# Redesigning a nanobody against a Streptomycetaceae DUF2750 domain-containing protein

Target sequence: MGSSFYVHADSRDGGPAWAFTRAELAAALTAHWPGASVADSVEGWAEILVEVEPGQWAELSYNLRGRAFSFEDREPWSAPLTVLHTVLRDLAPDVPVVWWPDFDAVLEPFDLAADLSAVLDAFGA

Starting nanobody, numbered sequentially along the chain: QLQLVESGGGLVQAGGSMRLSCAASRNIDPKFMGWHRQAPGKQRELVAKIVFGRIDYADSVKGRFTISRDNTKNTVYLQMNSLKVEDTAVYYCAALDSSDLRFYWGQGTQVTVSS

Predicted starting complex, target first:
Amino acid sequence: MGSSFYVHADSRDGGPAWAFTRAELAAALTAHWPGASVADSVEGWAEILVEVEPGQWAELSYNLRGRAFSFEDREPWSAPLTVLHTVLRDLAPDVPVVWWPDFDAVLEPFDLAADLSAVLDAFGA
Amino acid sequence: QLQLVESGGGLVQAGGSMRLSCAASRNIDPKFMGWHRQAPGKQRELVAKIVFGRIDYADSVKGRFTISRDNTKNTVYLQMNSLKVEDTAVYYCAALDSSDLRFYWGQGTQVTVSS
């Protein structure tokens, strides 16, 4: 239907992988948003639903085997990006991160050290 | 080095069927595999994708095209049914290899649908 964005540890040239477990991911999500839900689905996907602000929902998927997040390329991007920026800083702050849209095969950095606003600007560029 | 080789293109009458194949040169565990196409004078567009077992299609081909994968042969397929003249394009296979996190593209195969 529409395009998606994908987010993954930057493992190019032998870079580190994410080491967090599904349980650790779920715990980090609920620590920041107690109502967060993480539900297993087919093909090793987990579906993540988080209300980041009242009335503003983030929907993401995480593939357990592939260790990659995905979310749909539709506004507001701020909701899924808020979730990713928050939990990846908790779970893997020193692991470089990349993202890409499925219509464009160019990997772009996801700068966890930058403020969320800078991350949002990079996706909006 | 990963190489992707498309095959199966050619000339077909409108309403007909054709199956494209994309063979990978090595065993891979791709995070993304898909088919793109580029018609004359148009931008390349995603037609069908498999991302860790999840499949999706461009709206223009839903119900007519089916993507599938045979991991034992490192091959992805695109079954194209009910072909239309507007499906005429060069079809490209693409994959993101999990081992090096790089995109690879085939050379393309021409599909021509005549009325």
């Amino acid at each position: 239907m529409g395009s998606s964005f994908y987010v993954h540890a930057d493992s190019r040239d032998g870079g580190p992988a994410w080491a967090f477990t599904r349980a650790e991911l779920a715990a980090a999500l609920t620590a920041h948003w107690p109502g967060a839900s993480v539900a297993d689905s087919v093909e090793g996907w987990a579906e993540i639903l988080v209300e980041v602000e009242p009335g503003q929902w983030a929907e993401l998927s995480y593939n357990l085997r592939g260790r990659a997040f995905s979310f749909e390329d539709r506004e507001p991007w701020s909701a899924p990006l808020t979730v990713l920026h928050t939990v990846l800083r908790d779970l893997a702050p020193d692991v470089p991160v990349v993202w890409w849209p499925d219509f464009d095969a160019v990997l772009e950095p996801f700068d966890l050290a930058a403020d969320l606003s800078a991350v949002l600007d990079a996706f909006g560029a | 080095q990963l190489q992707l080789v498309e095959s199966g293109g050619g000339l077909v009458q409108a309403g007909g069927s054709m199956r494209l194949s994309c063979a990978a040169s090595r065993n891979i565990d791709p995070k993304f595999m898909g088919w793109h196409r580029q018609a004359p004078g148009k931008q390349r567009e995603l037609v069908a994708k498999i991302v860790f077992g999840r499949i999706d299609y461009a709206d223009s081909v839903k119900g007519r095209f089916t993507i599938s994968r045979d991991n034992t042969k490192n091959t992805v397929y695109l079954q194209m049914n009910s072909l239309k003249v507007e499906d005429t394009a060069v079809y490209y296979c693409a994959a993101l290899d999990s081992s090096d996190l790089r995109f690879y593209w085939g050379q393309g195969t021409q599909v021509t649908v005549s009325s």

Every structure and outcome here is a computed prediction, and binding has not been measured.

## Round 1: L101F

Binder L101, in CDR3, rests against target H8, R12 and L107. What happens when it becomes phenylalanine?

Result: The change is predicted to be neutral, so the starting design remains the reference, the best design so far. The ring also reaches target S11, V98 and W100, but leucine apparently covers this patch well enough.

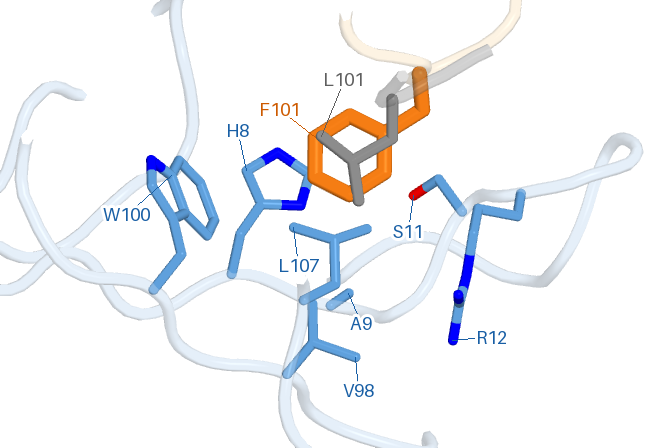
L101F, with the old side chain gray, the new one orange, and target residues including H8, R12, W100 and L107 blue. Only one of the repeated predictions is pictured each time, with dashes for its possible hydrogen bonds; only those that persist from model to model count as bonds in the text.

## Round 2: F32K

In CDR1, binder F32 lies against target D102. How does lysine fare beside this acid?

Result: The design ranks far lower and is dropped. The lysine cannot be placed reliably, so its contacts are unknown. The site may need a ring more than an opposite charge.

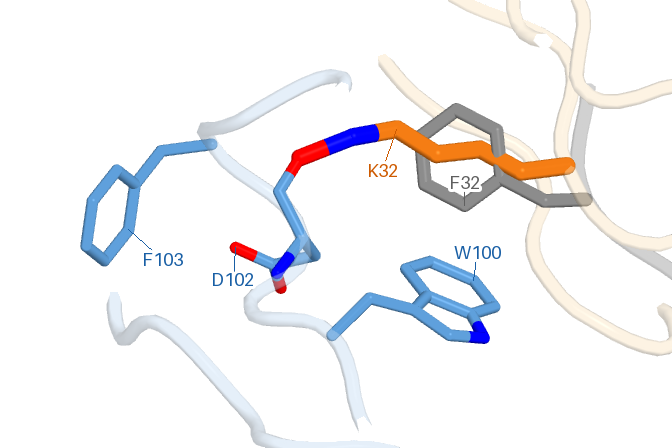
F32K beside target W100, D102 and F103.

## Round 3: R54W and R102N

Binder R54, in CDR2, leans on target W45, forms a salt bridge with E47 and hydrogen-bonds to S61 and S70. Binder R102, in CDR3, has no stable contact. What if they become tryptophan and asparagine?

Result: The predicted effect is negative, and the reference stands. W54 only grazes target W45, N102 brushes target R12, and binder F52 loses its backbone hydrogen bond to W45. Losing R54's polar network is a likely cause, though the two changes are not separated.

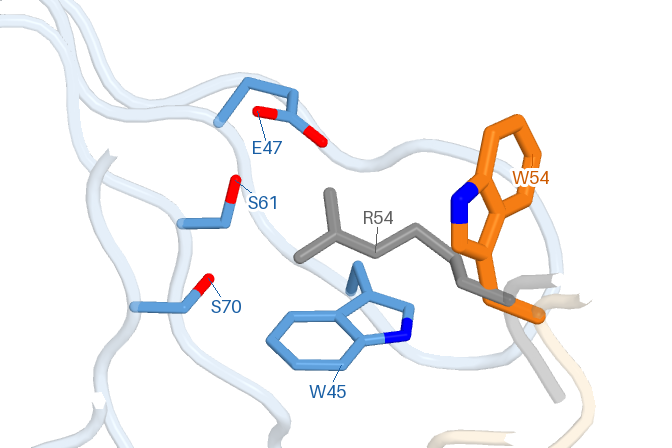
R54W with target W45, E47, S61 and S70.

## Round 4: D29Q

Binder D29, in CDR1, forms a salt bridge with target R65. Does uncharged glutamine make a difference?

Result: The ranking is about the same, and D29 stays. Q29 has no lasting contact, suggesting that a salt bridge from this position contributes little.

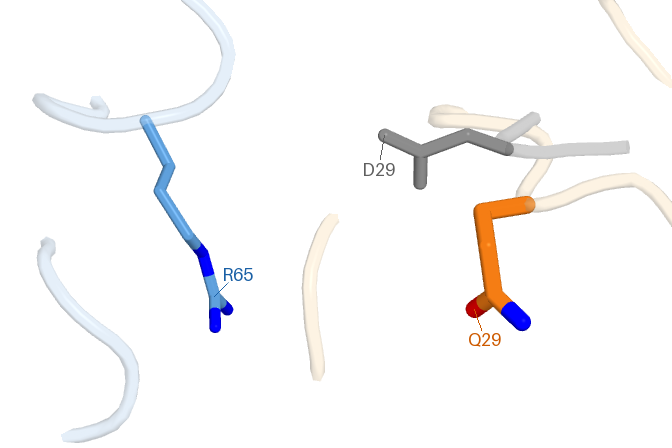
D29Q with target R65.

## Round 5: K31E

Binder K31, also in CDR1, touches target H8 and hydrogen-bonds to it. What does reversing its charge do?

Result: The change is predicted to be beneficial and enters the reference. E31 trades H8 for a salt bridge with target R65, while binder F32 gains contact with target Y6 and W100. An acid probably suits the nearby arginine better than lysine does.

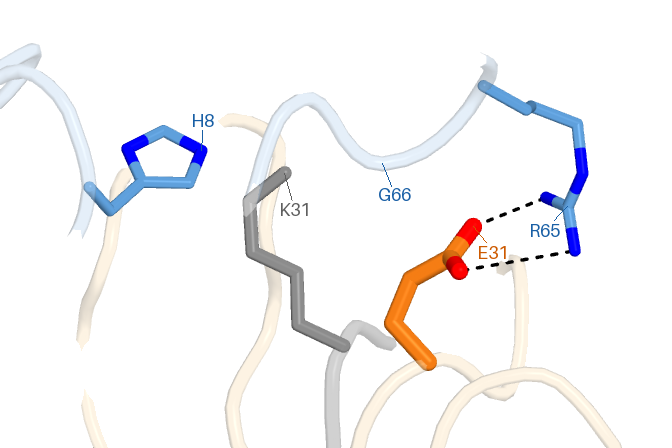
K31E among target H8, R65 and G66.

## Round 6: E31L and F32Y

Binder E31 now pairs with target R65, and binder F32 sits against target Y6, W100 and F103. What follows from leucine at 31 and tyrosine at 32?

Result: The pair is predicted to be strongly deleterious and is discarded. L31 meets target H8 and G66, Y32 contacts target D102 instead of the aromatic cluster, and binder W105 reaches target A105. The lost salt bridge, the lost ring packing or both could be responsible.

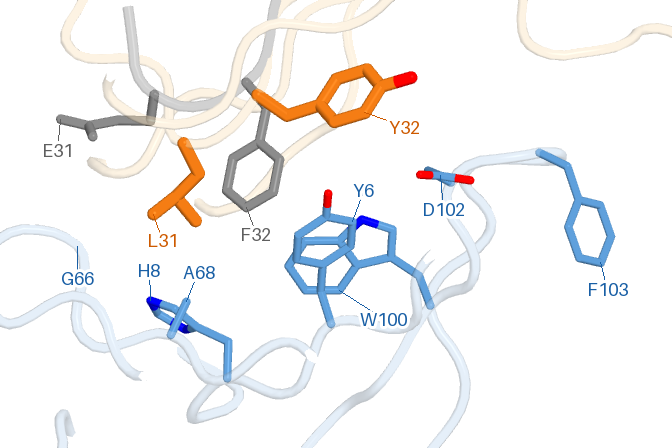
E31L and F32Y amid target residues including Y6, H8, G66, W100 and D102.

## Round 7: R54F

Binder R54 still engages target W45, E47, S61 and S70. How does phenylalanine compare?

Result: It ranks lower, so arginine stays. F54 merely skims target E43 and W45. This lone change points to the value of arginine's charge and hydrogen bonds, which a phenyl ring cannot supply.

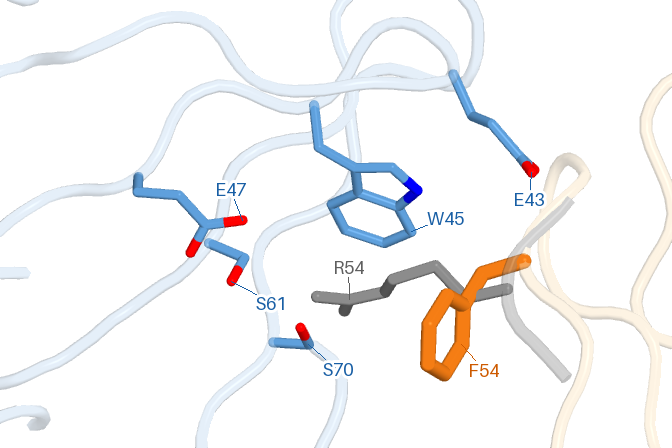
R54F with target E43, W45, E47, S61 and S70.

## Round 8: E31D and D100T

Binder E31 bridges to target R65, while binder D100, in CDR3, lightly touches target R12. What if the first shortens to aspartate and the second becomes threonine?

Result: The predicted effect is positive, and both changes join the reference. D31 keeps the salt bridge, T100 still only brushes R12, and binder A94 and W105 gain contact with target F103. The shorter acid may let the binder settle differently, but either change could account for the gain.

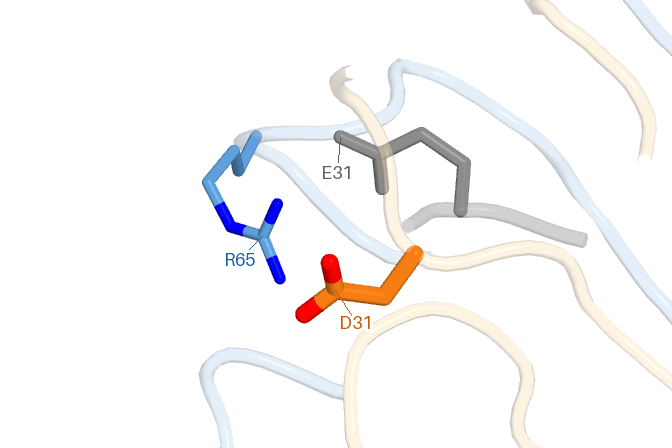
E31D beside target R65.

## Round 9: P30V and I55T

Neither binder P30, in CDR1, nor I55, in CDR2, touches the target consistently. What do valine at 30 and threonine at 55 do?

Result: The design ranks higher and becomes the reference. Neither new residue makes a stable contact either, so contacts do not explain the gain. An effect on loop shape is possible.

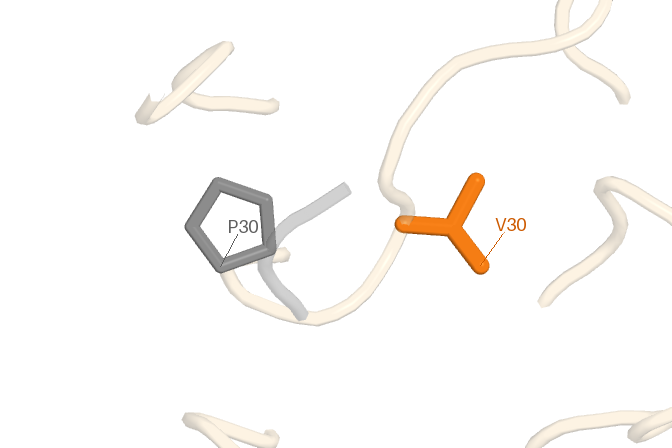
P30V, with the old binder overlaid on the new pose and no target residue near enough to draw.

## Round 10: D31I and T55I

Binder D31 pairs with target R65, and binder T55 has no regular partner. What happens with isoleucine at both positions?

Result: The predicted effect is strongly negative, and neither change is kept. I31 contacts target W100, I55 remains unengaged, and binder D29 takes over R65. Binder F32 loses target W100, binder A94 loses target F103, and binder V51 loses its backbone hydrogen bond to target W45. Removing the acid plausibly shifts the interface, though the reversion at 55 may contribute.

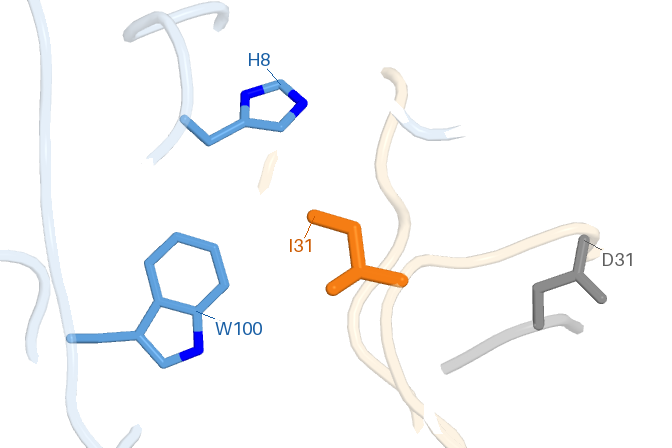
D31I with target H8 and W100, the old binder overlaid on the new pose.

## Round 11: F32L and A95I

Binder F32 nestles against target Y6, W100 and F103, the last of which binder A95, in CDR3, just reaches. How do leucine at 32 and isoleucine at 95 fare?

Result: The design ranks far below the reference and is set aside. L32 only grazes target F103, and I95 has no stable contact. The bond from binder V51 to target W45 disappears, as does binder A94's contact with target F103. Leucine may fill the aromatic site poorly, and the added bulk at 95 may also interfere.

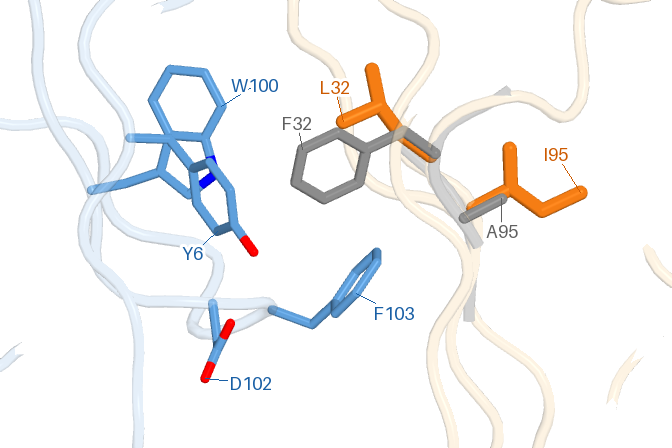
F32L and A95I with target Y6, W100, D102 and F103.

## Round 12: F32W

What if binder F32, against target Y6, W100 and F103, grows into tryptophan with nothing else changed?

Result: The change is predicted to be deleterious, so F32 remains. W32 keeps Y6 and W100 and reaches target A68, but both it and binder K49 lose target F103. The site seems to select for ring size as well as aromatic character.

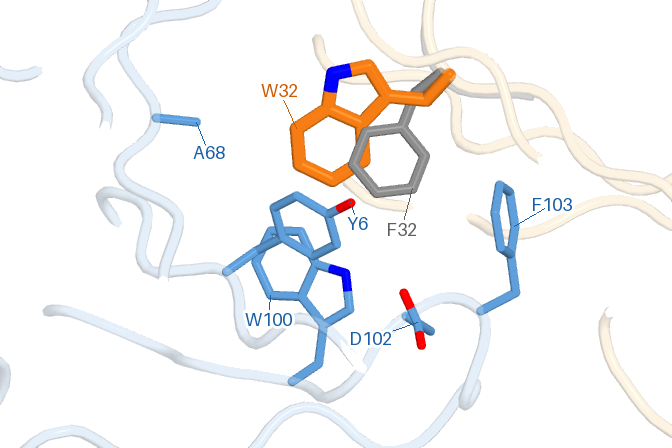
F32W among target Y6, A68, W100, D102 and F103.

## Round 13: R54L

Binder R54 combines packing against target W45 with polar bonds to E47, S61 and S70. What is the effect of leucine here?

Result: It ranks far lower, leaving the reference unchanged. L54 retains W45 but none of the polar bonds, and binder K49 loses target F103. Hydrophobic contact alone appears insufficient, in line with the tryptophan and phenylalanine variants.

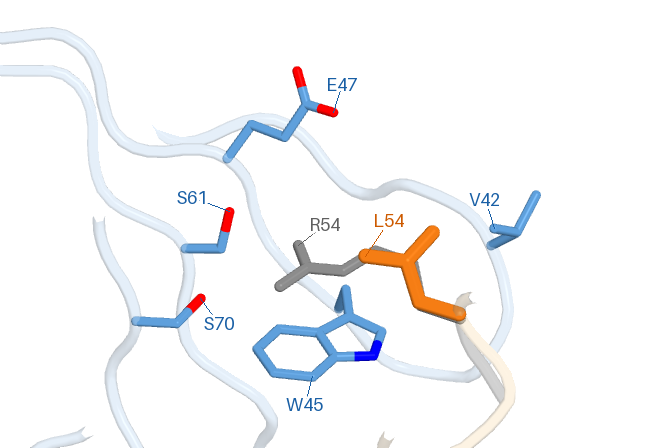
R54L with target V42, W45, E47, S61 and S70.

## Round 14: F32W and V51E

Binder F32 contacts target Y6, W100 and F103. Binder V51, in CDR2, lies against target Y6 and W45, with a backbone hydrogen bond to the latter. How does tryptophan at 32 combine with glutamate at 51?

Result: The predicted effect is large and negative, and both are dropped. W32 holds only Y6, while E51 touches Y6 and W45 and hydrogen-bonds to Y6. Binder D29 pairs with target R65, but binder H36, L46 and K49 lose target F103. Since F32W alone costs less, V51E probably adds harm, perhaps by putting a charge against aromatic rings.

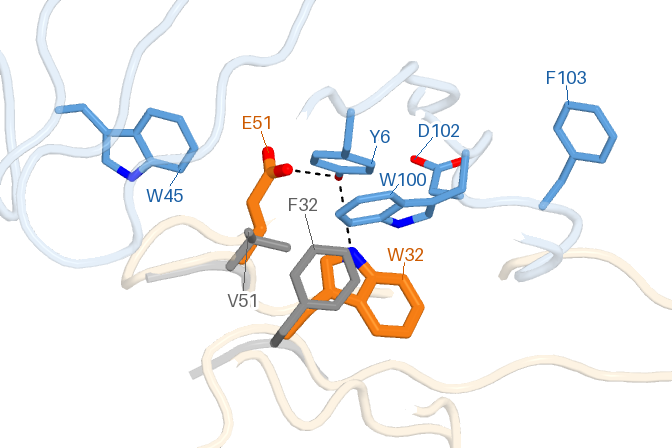
F32W and V51E with target Y6, W45, W100, D102 and F103.

## Round 15: K49Y and F103Y

Binder K49, in CDR2, touches target M1 and F103, hydrogen-bonds to S4 and Y6, and forms a salt bridge with D102. The binder's own F103, in CDR3, covers target W100, F103, D104, A105 and L107. What if both become tyrosine?

Result: The design ranks lower and is not carried forward. Y49 hydrogen-bonds to target Y6 and D102 but cannot form the salt bridge, and Y103 loses target W100 and L107. Binder S98 gains a backbone hydrogen bond to target H8, while those from binder V51 to target W45 and binder R54 to target S70 vanish. Binder D56 also approaches the like-charged target D102. Poorer charge matching and reduced packing may both matter.

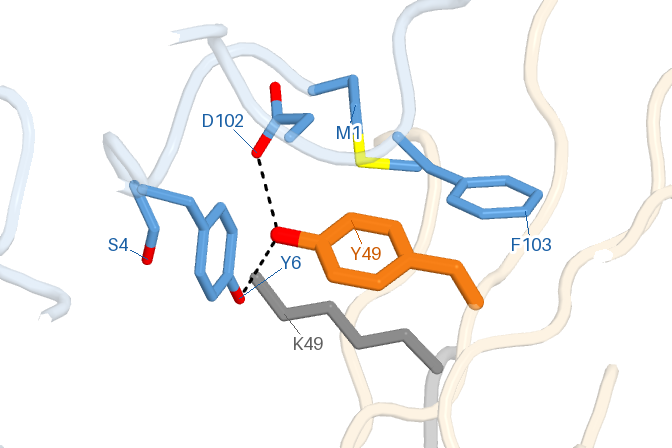
K49Y with target M1, S4, Y6, D102 and F103.

## Round 16: G34Y and K49S

Binder G34, in CDR1, scarcely reaches target F103, while binder K49 bonds to target S4, Y6 and D102. What comes of tyrosine at 34 and serine at 49?

Result: The pair is predicted to be strongly deleterious, and the reference holds. Y34 rests on target D102 and hydrogen-bonds to its backbone, while S49 hardly reaches it. Binder F32 and A94 lose target F103, and binder F103 loses target L107. Serine is probably too short to replace lysine's network, and tyrosine may crowd the space that glycine leaves open.

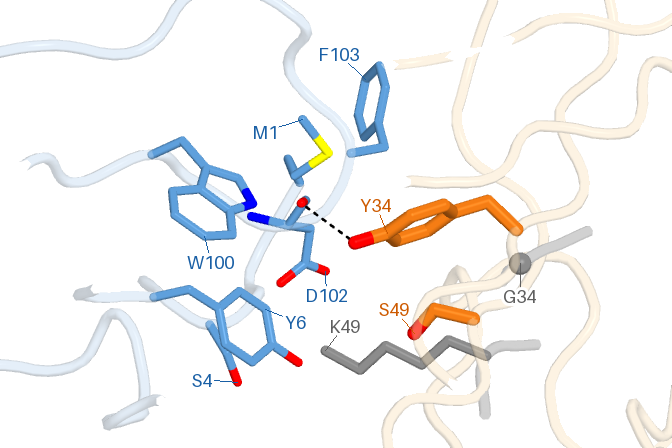
G34Y and K49S with target M1, S4, Y6, W100, D102 and F103.

## The final design

The best design is the reference from round 9. It carries P30V, K31D, I55T and D100T, ranks far higher than the start, and has a confidently predicted interface.

Final sequence: QLQLVESGGGLVQAGGSMRLSCAASRNIDVDFMGWHRQAPGKQRELVAKIVFGRTDYADSVKGRFTISRDNTKNTVYLQMNSLKVEDTAVYYCAALDSSTLRFYWGQGTQVTVSS

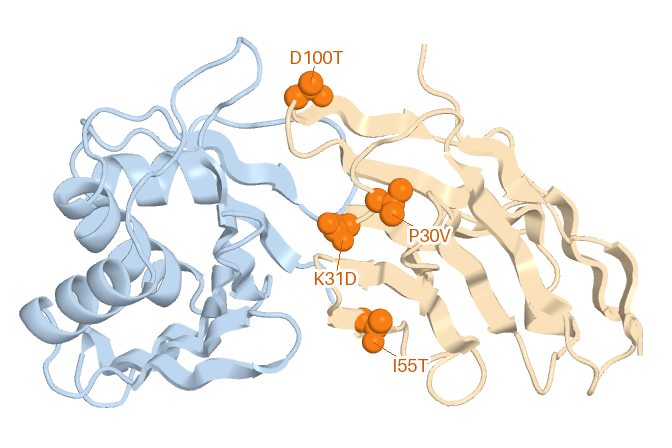
The final complex, with the target pale blue, the binder pale orange and side chains that differ from the start as orange spheres.

## What this target wants

The predictions favor an acid at binder position 31, facing target R65, and phenylalanine at 32, against target Y6, W100 and F103. At binder position 54 they favor arginine, which joins packing on target W45 to polar bonds with E47, S61 and S70.

Paired changes give less direct support for binder K49 beside target D102, a small hydrophobic V51, and the binder's F103 ring. Binder F52 also contacts target W45 but is untested, while position 101 accepts leucine or phenylalanine. Binder V30, T55 and T100 accompany gains, though their individual roles are unresolved.

The predictions disfavor hydrophobic replacements at binder position 54 and lysine or tryptophan at 32. With less certainty, they also disfavor leucine or tyrosine at 32, hydrophobic residues at 31, an acid at 51 and loss of the lysine at 49.